Engineer: The target is a Vibrio diguanylate cyclase: MVSERVIELGEHTRRSSSNAICFPVDFVHHLAKSRTLQNVLDTVATWIHHIFDAERVSITLAEGKEHLKLYTISGNQAIPIDFRMPIEGSFVGRVFKNKTLIICDDVTLSDEIDCKMLGEYGLNTCMDAPLISGDSCIGTLNVAHKHKNYYRLEDAEKLQCIANWISINIALHLQLVELELLATTDELTGSFNRRCFIKELKERLNDYHQKEEAFFVAILDLDEFKKLNDSYGHDMGDKALQYSVDIIDAQLGDDDLLARIGGEEFGIIMSNSSMDEALACLEKIRAAIASFSIDCEGQQIHFTASIGLAKVDKDDSNIDLLVKRADMALYDAKGSGRNRIAIDQRVAVTSPSESDAV

The starting minibinder is: SAEAVRQRLQRLMDESQAELDQARRLIQASAAGAGGGDDRFLARFMWAAWDEWQAELNDFRDFFADPQFHADLDAD

In silico complex, binder last:
């Protein structure tokens, strides 16, 4: 029988955020991307040593339905950062499942996996608080000490208060990430949306006029997309859009932007240093789309794209002028037989090869 | 679906503000109940983080209030 205390806390310290719709799918991934949340969690772990005189501080977060992953550790390294703690058979797992703070006054009396690991490294007491978000537990906040029977009720109240605040910060981070995604991306394809494309163009045009940082705009349109939908259904048209985004994105650099700007239209902003480099990139995209096939119930579905390319110019007083030049080039590509790139005539024209011109 | 996206964004902003309001109450309750200096240091840290989150939500509200955002959303 382990020596432990289940702690009943006051109403204000037990209350967690009401953000019940915030799920932790890809949870660890989103946290790794946030410098603000990571800084908060790392700072709290440092302060907890000071507040609780702890030998070890750790935060676990749910990873799937069967494990808790260590997200941050400060102090004693009894359990390494890369260890995936099973929920079944662990002390943190009982805290997580029961959604209540538990103090283990003597880990040497426990058969649980984490208590054994703590004991092997000279830690004899632990106190673990659940991270509650709405009706769900999303992880635990844990402290451990070398002396048995070390933590008191007032320590439990403080730890749960910190745990509640951590849970609110995680919920806020996930909500802000969702807000940004909804505001900037196309839900079907995962590319940027038209709004983001327009905003980025305005910023690039302003930078061009102030700093002479040139850029390129391409408009790509899937050839005969209505016919593809009519022949194979809208679900297949949706897949063609998704695959096109994957193909295009694979060829773009970190400073480039791909957006869906219409039903079958994509906008591409390119930071290449020359027309020849931009054209070479777009030719790889065109060829990759043209060579791609979708297997649908034994049928091989092929499609192509037409592309209009324009370079920013000193006479572009607004983005509409620039976009219009790219759109006119796109129109020329379609009129010349589709499955090709056309360049705006106001820049040095690179003649397409005969195989590209068809 | 522009109106559906607009309504979902408004709902998320409202829910985020509710979480910030709850966080404020939690920080205030923690500071009021504390008898030690360590609680005051933690409360200052929590207030700094709260200010940062409130500022980020306010920046997004300003973005959402821009008529150009709604014009672009309607064009999709």

Analyst: All structures and binding effects here are computed rather than measured, and may be mistaken.

Engineer: The first mutant is A49H/E56T/A75H. In binder helix 2, A49 rests on target W165 and E56 on target L176, while A75 in helix 3 has no steady partner. Good or bad for binding?

Analyst: Bad, by prediction. No reliable bound arrangement emerges. Histidine may crowd target W165, but the three effects cannot be separated.

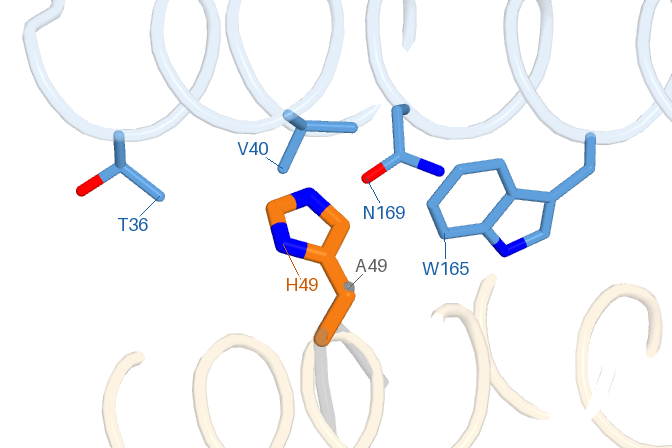
A49H near target T36, V40, W165 and N169, with the old side chain gray, the new one orange and target residues blue. Only one of the repeated predictions is pictured each time, with dashes for its possible hydrogen bonds; a bond that most other predictions lack is treated as absent in the text.

Engineer: Binder D39, in helix 2, forms a salt bridge with target K158. Is D39P a stronger binder than the baseline, or a weaker one?

Analyst: A weaker one in the prediction, with its placement uncertain. Proline removes the charge and restricts the backbone, and either could hurt.

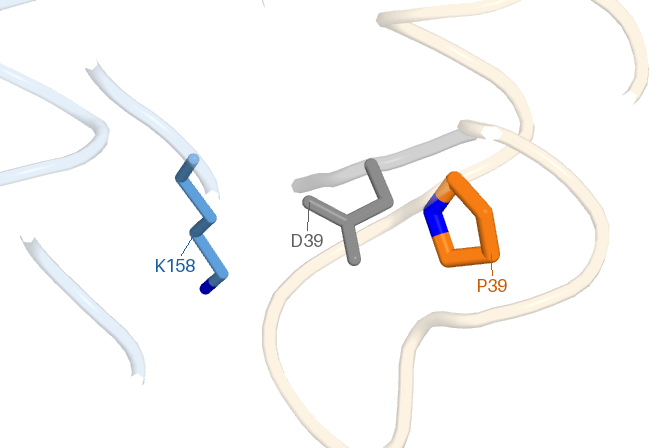
D39P beside target K158, overlaid on the baseline pose.

Engineer: Binder A23, in helix 1, lies against target I168. Any binding benefit from A23W?

Analyst: None. It's a predicted liability, and the binder finds no convincing position. Tryptophan is probably too large for the space alanine occupies.

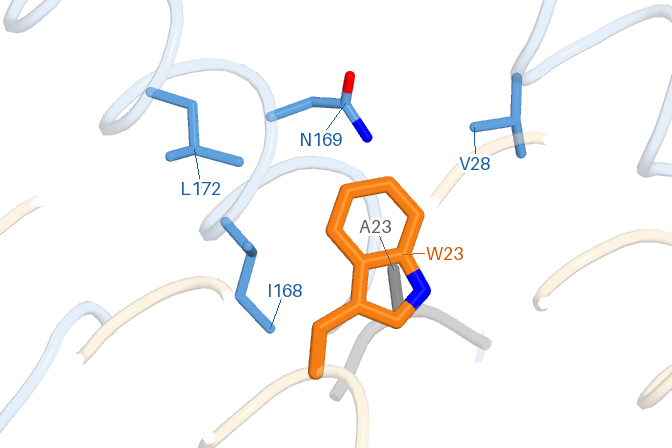
A23W with target V28, I168, N169 and L172.

Engineer: Binder S16, also in helix 1, hydrogen-bonds to target Q175. Is S16N good or bad for binding?

Analyst: Predicted to be bad, with no dependable docking. Asparagine can hydrogen-bond too, but its extra length may spoil the geometry.

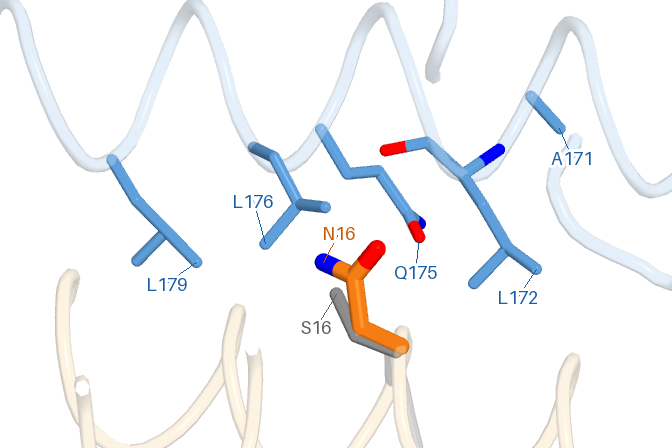
S16N near target L172, Q175 and L176, overlaid on the baseline pose.

Engineer: Binder L26, in helix 1, grazes target H12, N164 and I168. In helix 2, F41 meets target W47 and E52 meets target T36. Does L26Y/F41W/E52T bind more strongly than the baseline, or more weakly?

Analyst: More weakly, as modelled, and its contacts are unclear. The larger aromatics might be hard to accommodate, though no single substitution can be blamed.

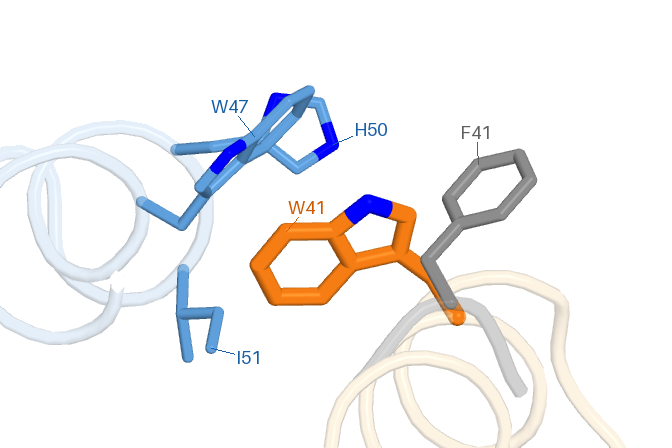
F41W with target W47, H50 and I51.

Engineer: Binder F45, in helix 2, nestles against target V40, T43, V44 and W165. Any benefit from F45I?

Analyst: No predicted benefit, no harm, so F45 stays. Isoleucine touches target V28 instead, suggesting a different placement. The contacts don't explain why that comes out even.

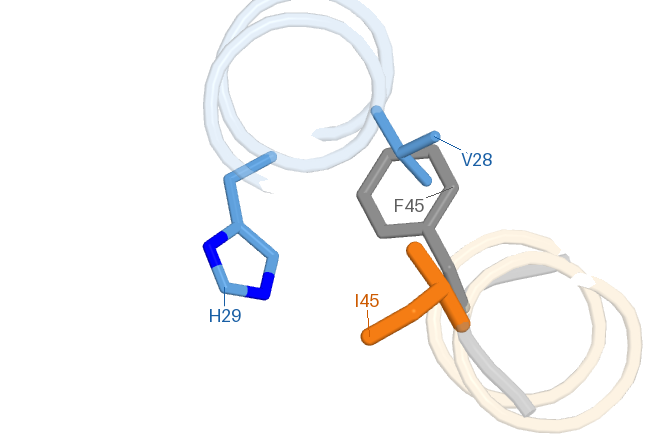
F45I near target V28 and H29, with the old binder overlaid on the new pose.

Engineer: D39Y puts tyrosine in place of the binder aspartate paired with target K158. Good or bad for binding?

Analyst: Bad, the prediction says, and no trustworthy complex forms. Proline and tyrosine are very different, yet both remove the negative charge, so the lost salt bridge is a plausible shared cause.

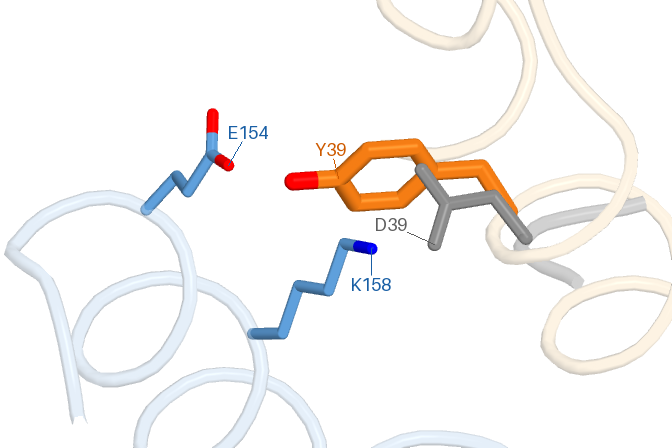
D39Y near target E154 and K158, overlaid on the baseline pose.

Engineer: A23K/L26Y/A49T changes the binder alanines on target I168 and W165, plus the leucine skimming target H12, N164 and I168. Stronger than the baseline, or weaker?

Analyst: Expected to be weaker, with no settled position. Lysine, like tryptophan, may overfill binder position 23. But L26Y has also appeared in another losing mutant, and threonine could contribute, so the cause stays open.

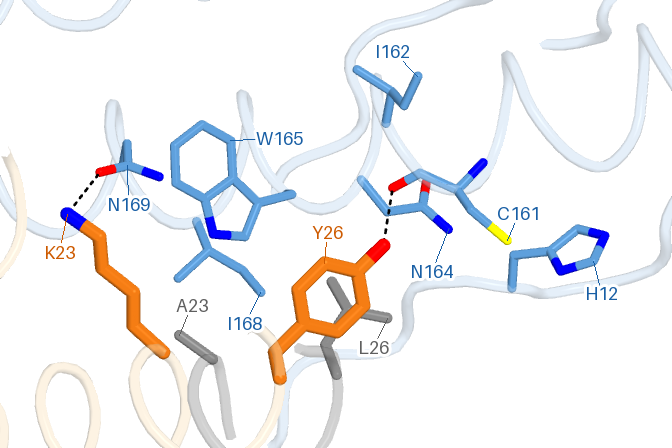
L26Y and A23K with target residues including H12, N164, W165 and I168.

Engineer: Binder S30, in helix 1, brushes target C161, E56 rests on target L176, and the terminal D76 lightly touches target N193 and R194. Any benefit from S30N/E56K/D76I?

Analyst: Neither benefit nor harm is predicted, so the starting design remains the baseline. The binder shifts: N30 hydrogen-bonds to target R15, K56 still meets target L176, and I76 lies against target R260 and G262. Lysine's carbon chain may stand in for glutamate's, but the new contacts bring no clear net gain.

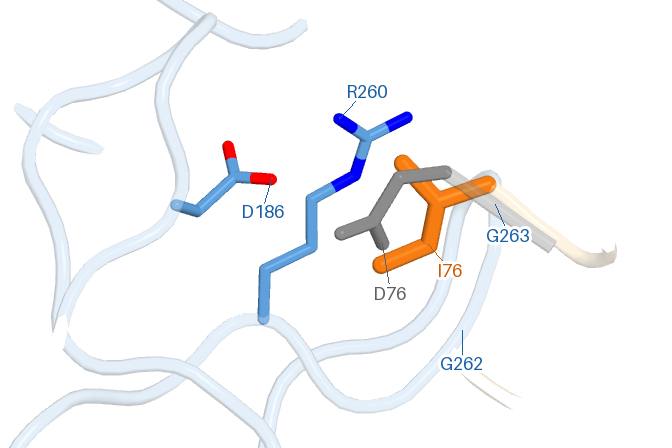
D76I near target D186, R260, G262 and G263, with the old binder overlaid on the new pose.

Engineer: In binder helix 1, L12 contacts target E178 and L179, and E19 contacts target L172. In helix 3, F69 leans on target R195. Good or bad for binding: L12F/E19D/F69A?

Analyst: Bad, as computed, and the bound arrangement is unresolved. Phenylalanine may crowd position 12, while the two shortened side chains may lose their reach. None is tested alone.

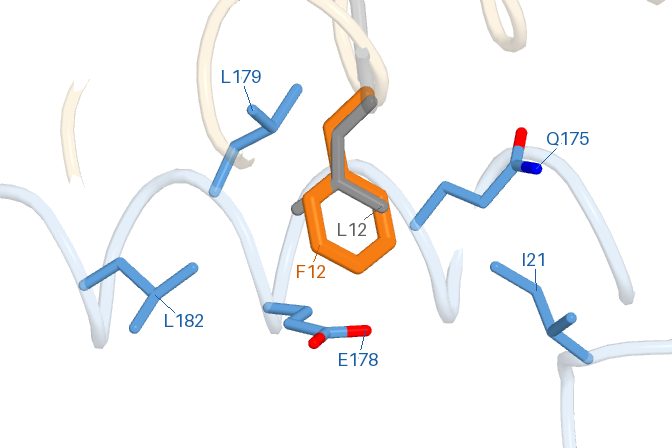
L12F near target I21, Q175, E178, L179 and L182, overlaid on the baseline pose.

Engineer: Binder A75, in helix 3, has no lasting target contact. Is A75D stronger than the baseline, or weaker?

Analyst: Predicted weaker, without a reliable placement. The contacts don't explain this one.

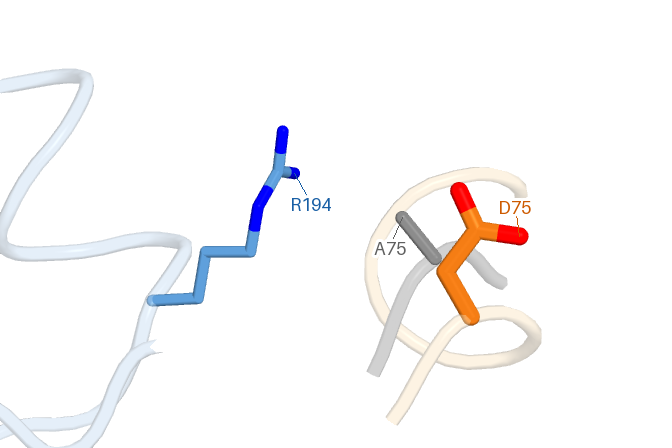
A75D with target R194.

Engineer: S30F replaces the binder serine that just brushes target C161. Any binding benefit?

Analyst: Yes, a large predicted benefit, and this mutant becomes the baseline. F30 settles against target K158 and I162. Elsewhere, binder E19 gains a salt bridge with target R15, Q22 meets target I168, and D38 meets target W47. The ring probably covers a nonpolar patch that serine cannot, formed by the isoleucine and the lysine's carbon chain, steadying the wider interface. Polar asparagine here, with two other substitutions, gives no such gain.

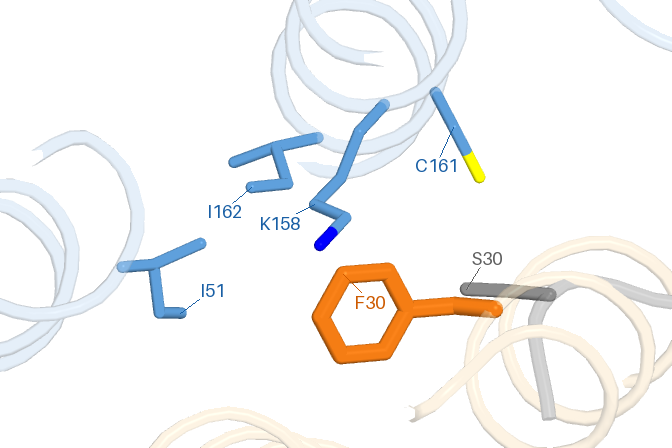
S30F with target I51, K158, C161 and I162.

Engineer: On that baseline, binder L9 in helix 1 contacts target L179 and L182. In helix 2, A49 now only grazes target W165, and F63 lies against target A183 and R195. Good or bad for binding: L9A/A49V/F63I?

Analyst: Good, by prediction, and all three join S30F in the baseline. V49 fits against target V40 and W165, A9 hardly reaches its former partners, and I63 keeps only target R195. Binder V5 gains target E187, and F64 gains target L179 and L182. The salt bridges from binder E19 to target R15 and binder D66 to target R195 disappear. Valine may fill a hydrophobic gap while F64 takes over from L9, but the credit belongs to the set.

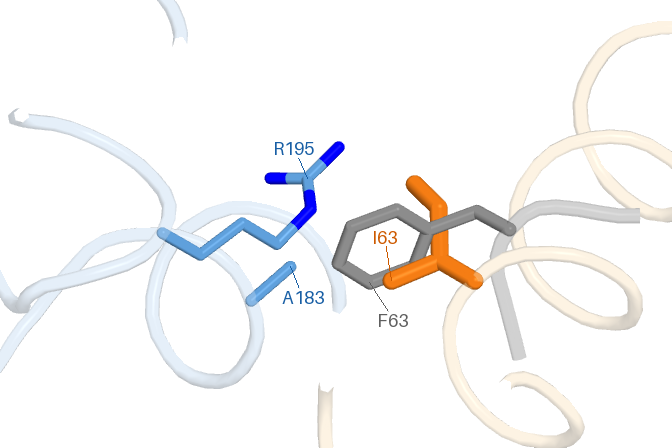
F63I with target A183 and R195.

Engineer: Binder L26, in helix 1, now sits against target N164, W165 and I168. Is L26Q stronger than the baseline, or weaker?

Analyst: Neither; it is predicted to bind about equally, so L26 stays. Glutamine touches and hydrogen-bonds to target N164 but gives up the other two partners, and binder V5 loses target E187. The polar gain may roughly offset the lost packing.

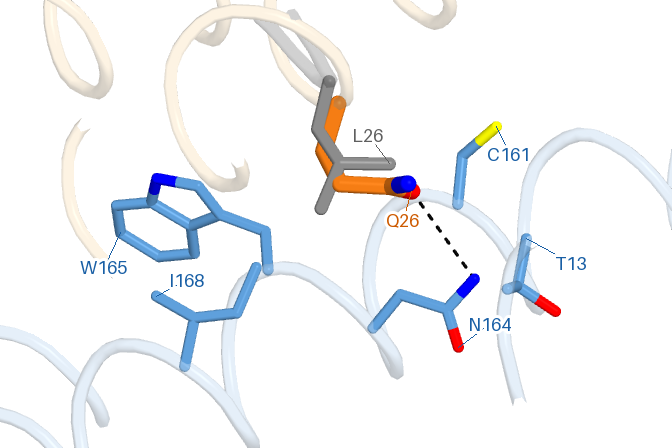
L26Q with target T13, C161, N164, W165 and I168.

Engineer: Which design is best overall?

Analyst: The one carrying L9A/S30F/A49V/F63I, with a confidently modelled interface and far better predicted binding than the start: SAEAVRQRAQRLMDESQAELDQARRLIQAFAAGAGGGDDRFLARFMWAVWDEWQAELNDFRDIFADPQFHADLDAD

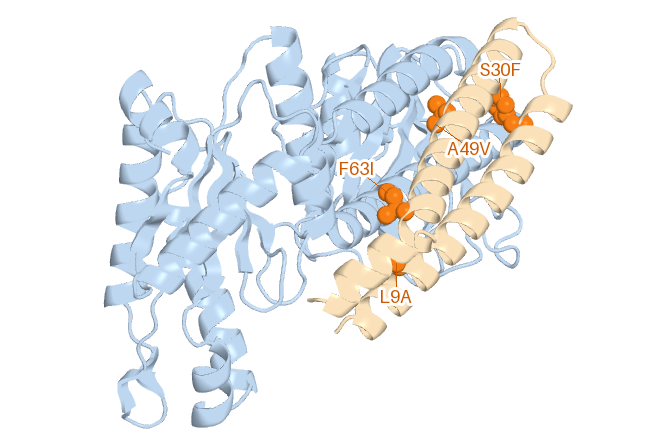
The final complex, with the target pale blue, the binder pale orange and the L9A/S30F/A49V/F63I side chains as orange spheres.

Engineer: What does this target want from a binder?

Analyst: The predictions favor hydrophobic coverage along its helices. The clearest evidence is for phenylalanine at binder position 30, against target K158, C161 and I162. Valine at 49, against target V40 and W165, is supported only in combination. In the final model, binder F41 and L42 cover target W47, W53 covers target L172 and L176, and L12, F60 and F64 surround target L179.

The predictions also favor keeping binder D39 opposite target K158, a short hydrogen-bonding serine at 16 for target Q175, and a small alanine at 23 against target I168. Binder position 26 accepts leucine or glutamine, and 45 tolerates isoleucine in the starting design. They argue against bulk at 23, losing the charge at 39, asparagine at 16 and aspartate at 75.